Researcher: The target is large ribosomal subunit protein uL29 from Anaplasma: MSTVAEMEKKSSKELSERLAALRRDLIEHIFESKSGGVVNAARRSVIKKEIARVLTVLSLRKIRGENV

The starting antibody Fv, numbered sequentially along its heavy (H:) and light (L:) chains, is: VH: QVQLVQSGGEVKKPGASVKVSCKASGYTFTGYYISWVRQAPGQGLEWMGWIRTAKGTTNYEQKFQGRVTMTTDTSTGTAYMELRSLTSDDTAVYYCARAFTFYDDSDQHSLIDVWGQGTTVTVSS VL: DIQLTQSPDSLAVSLGERATINCKSSQSLFDKYYGINLLAWYQQKPGQPPKLLIYWASKRYSGVPDRFSGSGSGTDFTLTISSLQAEDVAVYYCQQDKGGNITFGGGTKVDIK

Backbone model:
Amino acid sequence: MSTVAEMEKKSSKELSERLAALRRDLIEHIFESKSGGVVNAARRSVIKKEIARVLTVLSLRKIRGENV
Amino acid sequence: QVQLVQSGGEVKKPGASVKVSCKASGYTFTGYYISWVRQAPGQGLEWMGWIRTAKGTTNYEQKFQGRVTMTTDTSTGTAYMELRSLTSDDTAVYYCARAFTFYDDSDQHSLIDVWGQGTTVTVSS
Amino acid sequence: DIQLTQSPDSLAVSLGERATINCKSSQSLFDKYYGINLLAWYQQKPGQPPKLLIYWASKRYSGVPDRFSGSGSGTDFTLTISSLQAEDVAVYYCQQDKGGNITFGGGTKVDIK
Repeated sequence: MSTVAEMEKKSSKELSERLAALRRDLIEHIFESKSGGVVNAARRSVIKKEIARVLTVLSLRKIRGENV
Repeated sequence: QVQLVQSGGEVKKPGASVKVSCKASGYTFTGYYISWVRQAPGQGLEWMGWIRTAKGTTNYEQKFQGRVTMTTDTSTGTAYMELRSLTSDDTAVYYCARAFTFYDDSDQHSLIDVWGQGTTVTVSS
Repeated sequence: DIQLTQSPDSLAVSLGERATINCKSSQSLFDKYYGINLLAWYQQKPGQPPKLLIYWASKRYSGVPDRFSGSGSGTDFTLTISSLQAEDVAVYYCQQDKGGNITFGGGTKVDIK
């Protein structure tokens, strides 16, 4: 789990790639759960929190006028 | 056990209509889309459209616009596809299929994961 | 519309040998938002409905044997059956769901040589 401060060290391109990977992990987890796979609520919550942190950093950069 | 059970085969004359039913069980009906796909004898698969079961909104393939109506009855977990103005080119097996989506109401990306057994519709003079 | 072209139309492979099926899309199937390719593979045996084998180009659906694998990205995709079994005799279809309308490839018939 990464802090916002640690994420601020990454480029916006790196964060966007991270975001896509996290989104893929989330939908895979949801699909596996609906298909009778093992449900891991703690993993879902961790992924959702990380997505929220990446989005927060990218949103703050946009407010500051950075290229996101 | 996830299951989609379709109504029985039908023989129709040109110009008639057919309505195929698809009864879903073993899952939350309103949590998935239903797609309809047909297959003419000896041919490949042809997507006809989907219906969002929760809201009844539809997306029809252009070829079927104006001839097809897809509906649901959420109280019974049943989907329906009606095809009007039949011709011999409509002779096919018609499948309903469950489609998983991970987007909201505007989601156009879906994954067909479970298929019904198929309903043979024969159109002959 | 996105067109899918499968090759070959038919394929005969000895029992236990590798079968390779190709699918080419007229447009990229890559979704940047999720980082996935919107391509699935289905198996259809005579008299049966299709069954999902592979989704997102490379993910094996639940209950599908390990000998089935998918690969590729963008416009070029491959289904591989690493050791063909008698029960794998079927027609295989690729399918895309990018762009709002679903389309299928024309199918590849796989037989035992």

Modeller: Every structure here, and every gain, loss or neutral effect, is a computed estimate rather than a measurement.

Researcher: Tell me what L:Tyr55Trp does to affinity for the target.

Modeller: It lowers the predicted affinity. This framework tyrosine packs against target Phe31, and with tryptophan the complex cannot be placed reliably. The larger ring may fit poorly, and it lacks tyrosine's hydroxyl. The starting design remains the running best.

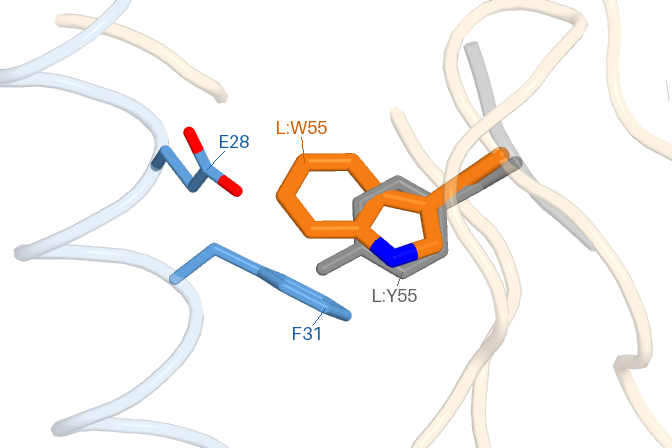
L:Tyr55Trp beside target Glu28 and Phe31, with the old side chain gray, the new one orange and target residues blue. Each close-up shows one of several predicted models, with close polar atoms joined by dashes; the text follows the consensus of the predictions, so the two can differ.

Researcher: Does L:Tyr33Ser make the binder–target association less stable?

Modeller: Yes, the modelled association becomes less stable. In CDR-L1, L:Tyr33 both lies against target Arg23 and hydrogen-bonds to it. The serine variant has no dependable binding geometry. Serine keeps a hydroxyl, but probably lacks the reach and flat surface that suit an arginine. Tyrosine stays.

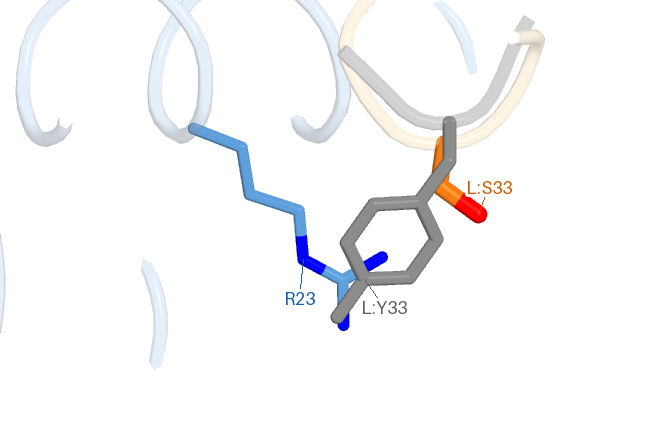
L:Tyr33Ser with target Arg23.

Researcher: True or false: relative to the running best, L:Lys32Ser would favor binding to the target.

Modeller: False; predicted binding is essentially unaffected. Either side chain at this CDR-L1 position only grazes target Ala20, so lysine's length and charge seem to contribute little. The substitution is not kept.

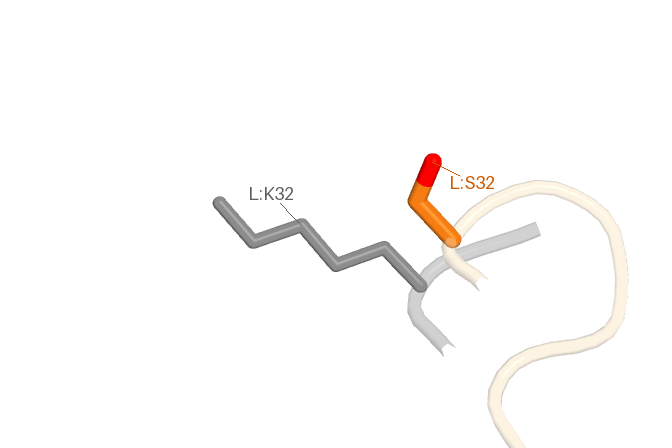
L:Lys32Ser, with no target residue close enough to draw.

Researcher: Evaluate the effect of H:Phe100Trp on the affinity of the binder for the target.

Modeller: There is no discernible effect on computed affinity. H:Phe100, in CDR-H3, rests against target Ile30, Phe31 and Lys34. Tryptophan keeps those contacts and also reaches Ile27. The site appears to accept either aromatic ring, but the wider coverage brings no advantage, so phenylalanine stays.

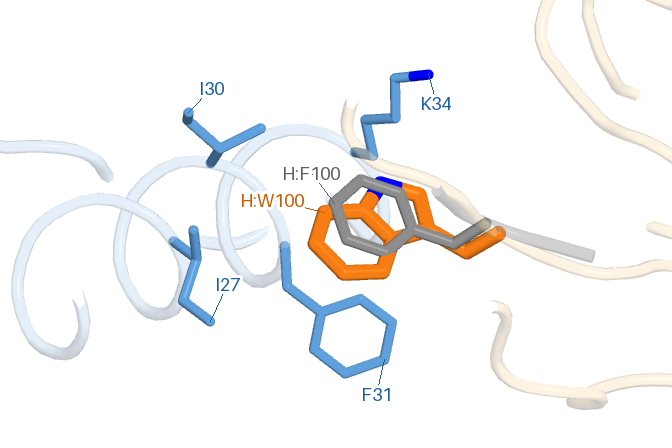
H:Phe100Trp among target Ile27, Ile30, Phe31 and Lys34.

Researcher: Will H:Phe102Tyr let the binder engage the target more strongly?

Modeller: Yes, more strongly in the prediction, and it becomes the running best. Both rings pack against target Ile27 from CDR-H3, and the contacts that change lie elsewhere. H:Asp104 gains salt bridges to target Arg44 and Lys48, and L:Trp56 meets Phe31, while H:Phe100 lets go of Ile30. The added hydroxyl has no evident target partner, so it may act by changing how the loop sits.

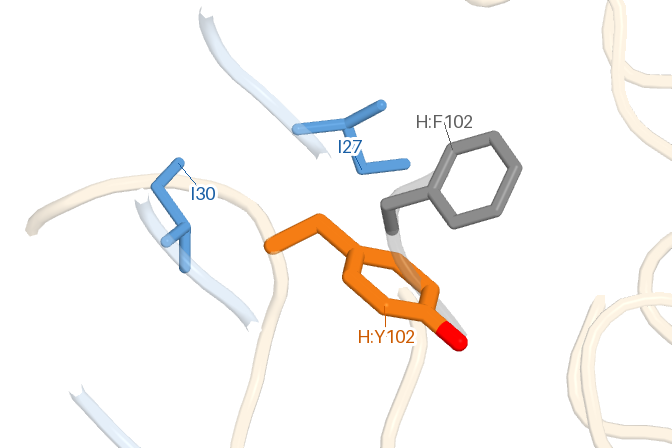
H:Phe102Tyr with target Ile27 and Ile30.

Researcher: Tell me what L:Ile36Gly does to affinity.

Modeller: It sharply lowers predicted affinity and is dropped. In the running best, this CDR-L1 isoleucine only brushes target Ile27, yet glycine leaves the binding arrangement uncertain. So light a contact hardly explains the loss. Perhaps isoleucine supports the loop's shape, which flexible glycine would loosen.

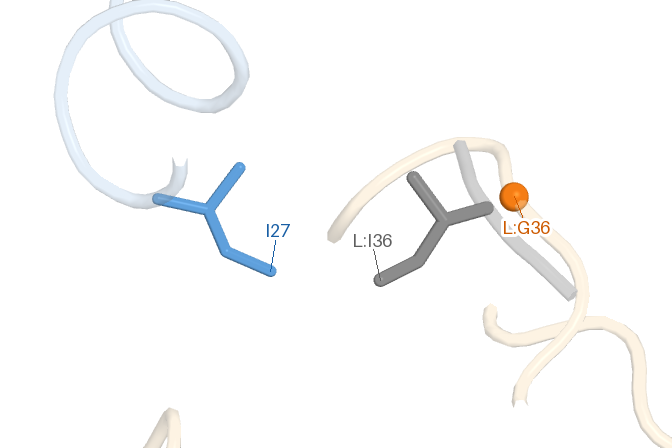
L:Ile36Gly near target Ile27, with the variant laid onto the earlier design's pose.

Researcher: Does H:Tyr102Asp make the association less stable?

Modeller: Yes, it is predicted to be less stable. Tyrosine covers target Ile27, whereas aspartate yields no convincing complex. A short, charged side chain is probably a poor partner for a hydrophobic surface that both aromatic residues can cover. H:Tyr102 is retained.

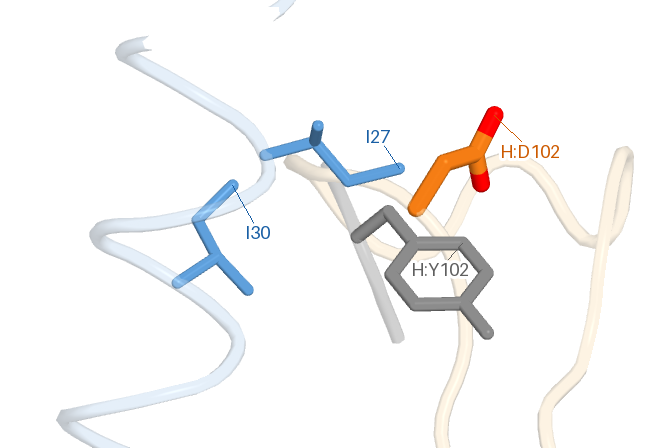
H:Tyr102Asp with target Ile27 and Ile30.

Researcher: True or false: H:Gly31Arg would favor binding over the running best.

Modeller: False; it is expected to disfavor binding strongly. This CDR-H1 glycine hydrogen-bonds through its backbone to target Lys34, and no reliable pose emerges with arginine. A long, positive side chain beside that lysine could bring repulsion, crowding or both. Glycine stays.

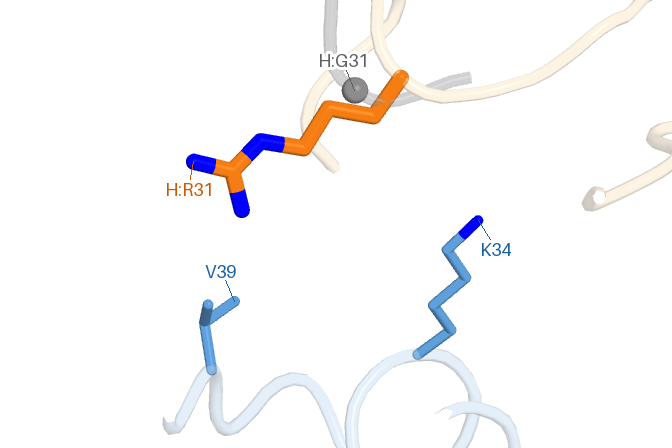
H:Gly31Arg near target Lys34 and Val39.

Researcher: Evaluate the effect of H:Leu111Phe on affinity.

Modeller: Predicted affinity decreases, so leucine stays. Either residue packs against target Phe31 from CDR-H3, but the surroundings change. H:Phe100 regains Ile30 and H:Thr101 makes a backbone hydrogen bond to Lys34, while L:Trp56 loses Phe31 and the H:Asp104 salt bridges disappear. The bulkier ring may disturb the fit around Phe31, though no single lost contact can be blamed.

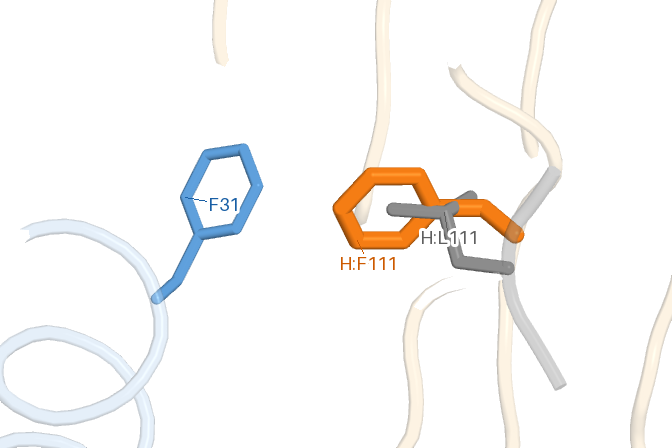
H:Leu111Phe beside target Phe31, with the old binder laid onto the new pose.

Researcher: Will H:Phe100Gln let the binder engage the target more strongly?

Modeller: No, far less strongly according to the model. In the running best, the ring lies against target Phe31 and Lys34, and with glutamine the binder has no well-defined placement. A flexible polar amide probably cannot replace the broad nonpolar face that phenylalanine and tryptophan share. It is discarded.

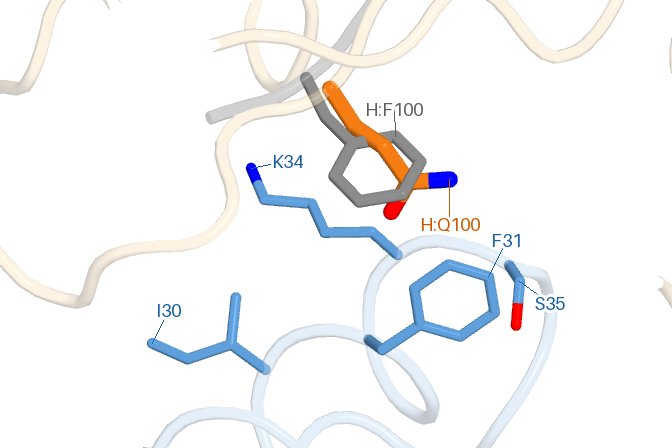
H:Phe100Gln near target Ile30, Phe31, Lys34 and Ser35, with the variant laid onto the earlier design's pose.

Researcher: Tell me what H:Thr30Leu does to affinity.

Modeller: It raises predicted affinity, and this step gives the new running best. Neither residue at this CDR-H1 position touches the target consistently. Elsewhere, H:Phe100 picks up target Ser35, and L:Tyr33 recovers its hydrogen bond to Arg23. The effect is presumably indirect, and the contacts do not show how it arises.

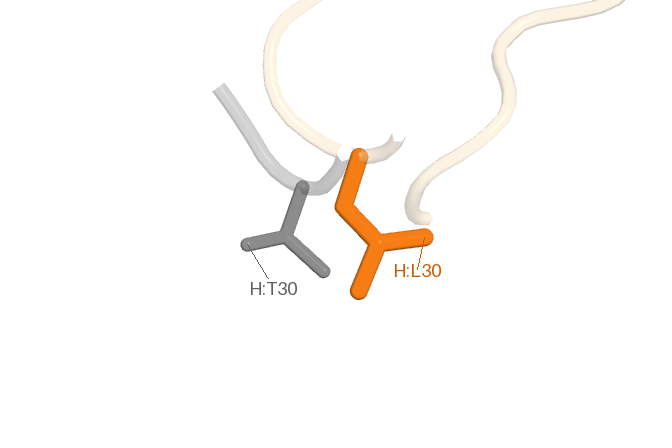
H:Thr30Leu, with no target residue close enough to draw.

Researcher: Does H:Leu111Ile make the association less stable?

Modeller: No, the computed association becomes more stable, and the substitution is carried forward. Isoleucine still packs against target Phe31, but the pose shifts. H:Phe100 gives up Ser35 and gains Ile27 and Ile30, and L:Tyr34 gains Arg24. Isoleucine is the same size as leucine but branches nearer the backbone, which may seat the binder better along the target helix. The H:Asp104 salt bridges to Arg44 and Lys48 are lost despite the improvement, so they appear dispensable.

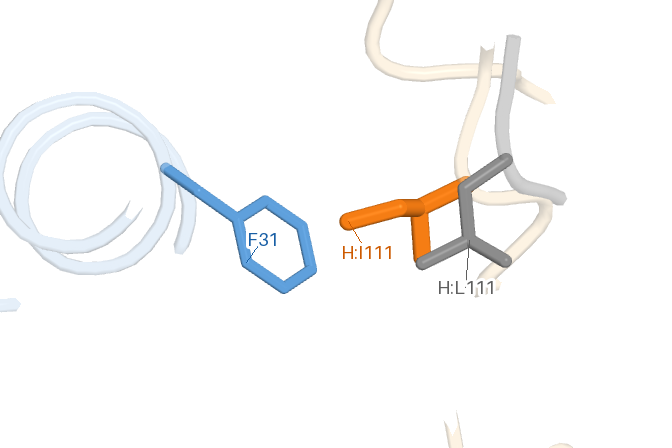
H:Leu111Ile beside target Phe31, with the old binder laid onto the new pose.

Researcher: True or false: relative to the running best, L:Tyr34Asn would favor binding.

Modeller: False; the prediction is that it disfavors binding. This CDR-L1 tyrosine spans target Arg23, Arg24 and Ile27, while asparagine keeps only Ile27. Arginines offer long aliphatic stems and flat charged ends for a ring to lie against, and the small amide likely cannot cover them. Tyrosine stays.

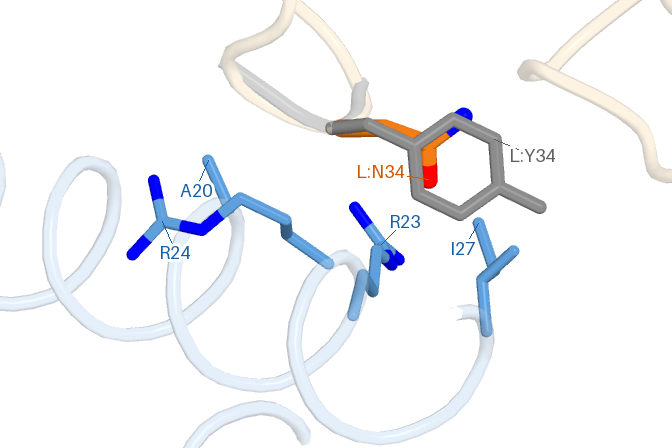
L:Tyr34Asn with target Ala20, Arg23, Arg24 and Ile27.

Researcher: Evaluate the effect of H:Gly31Asp on affinity.

Modeller: Modelled affinity is about the same. The backbone hydrogen bond to target Lys34 gives way to packing against that lysine, with no salt bridge despite the opposite charges. Glycine is therefore not essential, which suggests that arginine's trouble lies in its charge or length. The running best keeps glycine.

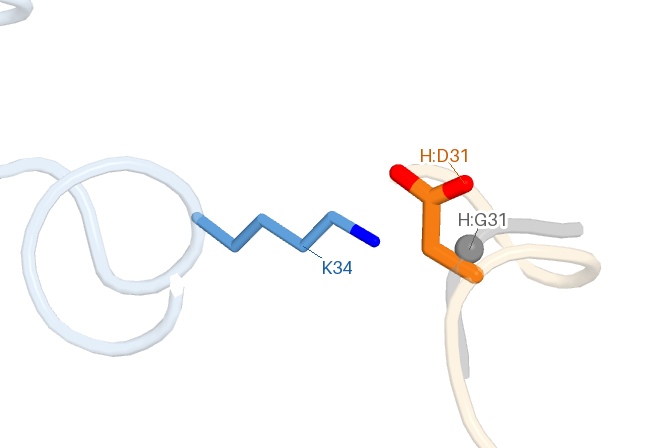
H:Gly31Asp with target Lys34.

Researcher: Will L:Phe30Tyr let the binder engage the target more strongly?

Modeller: No, about as strongly, by prediction. Neither ring at this CDR-L1 position makes a lasting target contact, so the added hydroxyl seems to have nothing to offer the interface. It is not adopted.

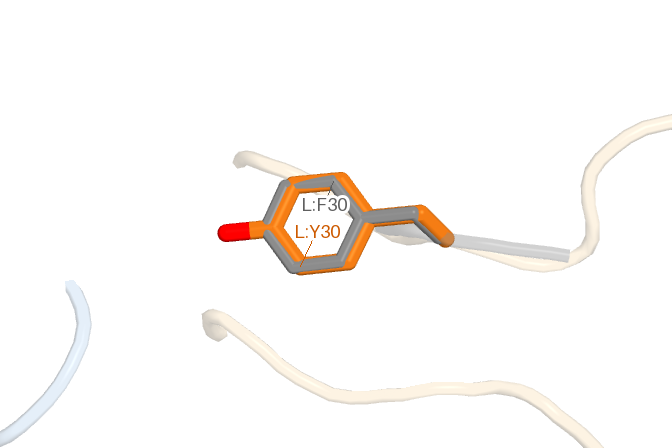
L:Phe30Tyr, with no target residue close enough to draw.

Researcher: Tell me what H:Leu30Gly does to affinity.

Modeller: It leaves predicted affinity roughly unchanged. Neither residue has a steady contact with the target. Since the whole side chain can go at no clear cost, the earlier gain is hard to credit to leucine's bulk and may owe more to removing threonine. Leucine stays.

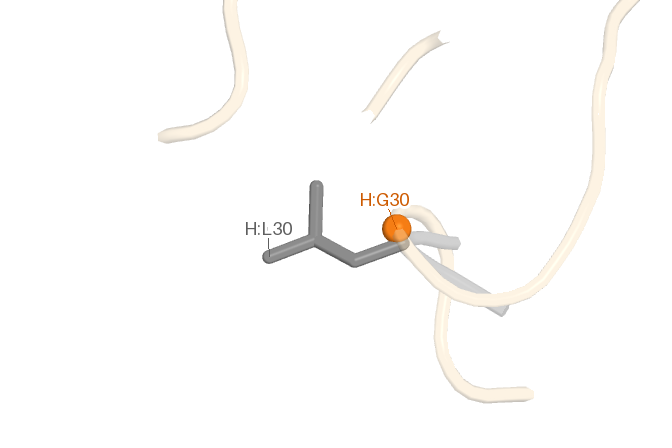
H:Leu30Gly, with no target residue close enough to draw.

Researcher: Does H:Phe100Lys make the association less stable?

Modeller: Yes, much less stable in the prediction, so it is rejected. The ring now contacts target Ile27, Ile30, Phe31 and Lys34, and lysine gives no trustworthy pose. It would put a positive charge on a largely hydrophobic patch, beside another lysine. As neutral glutamine also fares badly, losing the aromatic surface is the likely common cause.

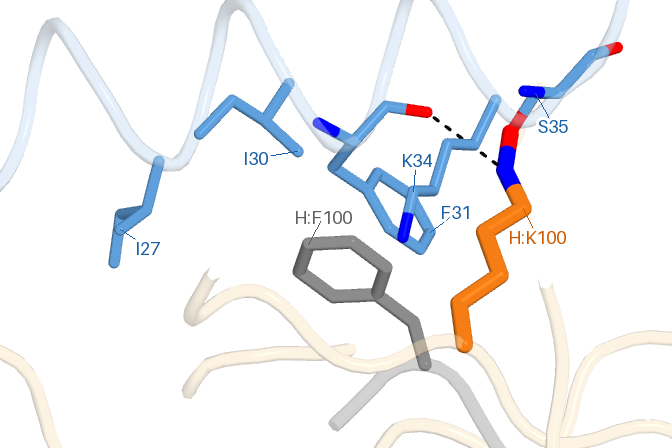
H:Phe100Lys among target Ile27, Ile30, Phe31, Lys34 and Ser35.

Researcher: True or false: L:Tyr55Phe would favor binding over the running best.

Modeller: False; it is predicted to disfavor binding greatly, and tyrosine stays. In the running best, L:Tyr55 packs against target Phe31 and hydrogen-bonds to Glu28. Phenylalanine removes only the hydroxyl, yet the model no longer settles on a pose. That points to the hydrogen bond as important, and fits the loss with tryptophan, which also lacks this hydroxyl.

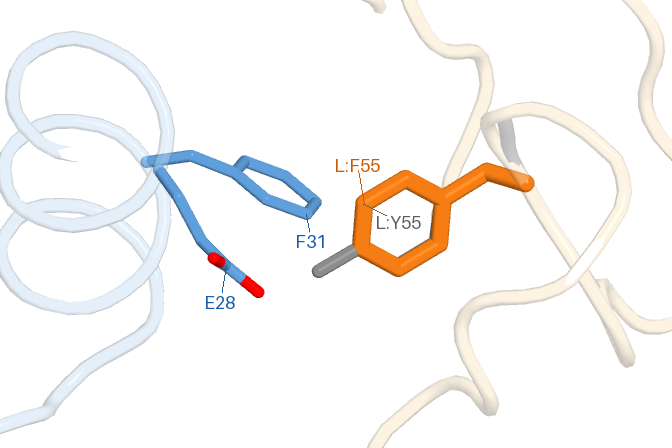
L:Tyr55Phe beside target Glu28 and Phe31, with the variant laid onto the earlier design's pose.

Researcher: Which design comes out best overall?

Modeller: The one carrying H:Phe102Tyr + H:Thr30Leu + H:Leu111Ile. It is predicted to bind far better than the start, although confidence in its interface is only moderate. Its sequence is: VH: QVQLVQSGGEVKKPGASVKVSCKASGYTFLGYYISWVRQAPGQGLEWMGWIRTAKGTTNYEQKFQGRVTMTTDTSTGTAYMELRSLTSDDTAVYYCARAFTYYDDSDQHSIIDVWGQGTTVTVSS VL: DIQLTQSPDSLAVSLGERATINCKSSQSLFDKYYGINLLAWYQQKPGQPPKLLIYWASKRYSGVPDRFSGSGSGTDFTLTISSLQAEDVAVYYCQQDKGGNITFGGGTKVDIK

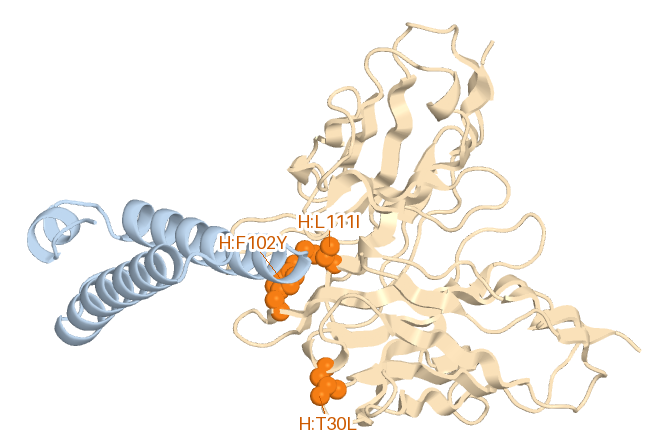
The whole final complex, with the target pale blue, the binder pale orange and the side chains that differ from the start as orange spheres.

Researcher: What does this target want from a binder?

Modeller: The predictions favor covering the helical surface from target Arg23 to Lys34, with aromatic and aliphatic side chains over its hydrophobic middle of Ile27, Ile30 and Phe31. That means phenylalanine or tryptophan at H:100, tyrosine at H:102, and isoleucine ahead of leucine or phenylalanine at H:111. L:Tyr61 and H:Asp113 also border Phe31, though neither is varied here.

For the charged residues, they favor L:Tyr33 on target Arg23, L:Tyr34 across Arg23 and Arg24, and L:Ile36 against Arg24. L:Tyr55 appears to need its hydroxyl for Glu28 while its ring meets Phe31. Glu28 also packs against L:Trp56 and forms a salt bridge with L:Lys59, and Lys34 is held by H:Gly31 and H:Tyr32. Among these, only H:31 shows tolerance for a tested replacement, aspartate. At the margins, leucine or glycine suits H:30, and the substitutions at L:30 and L:32 matter little.

The predictions argue against polar or charged replacements for the rings at H:100 and H:102, small residues at L:33, L:34 and L:36, arginine at H:31, and swapping L:Tyr55 even for another aromatic. The improvements they favor are modest chemical changes that leave the aromatic contacts in place.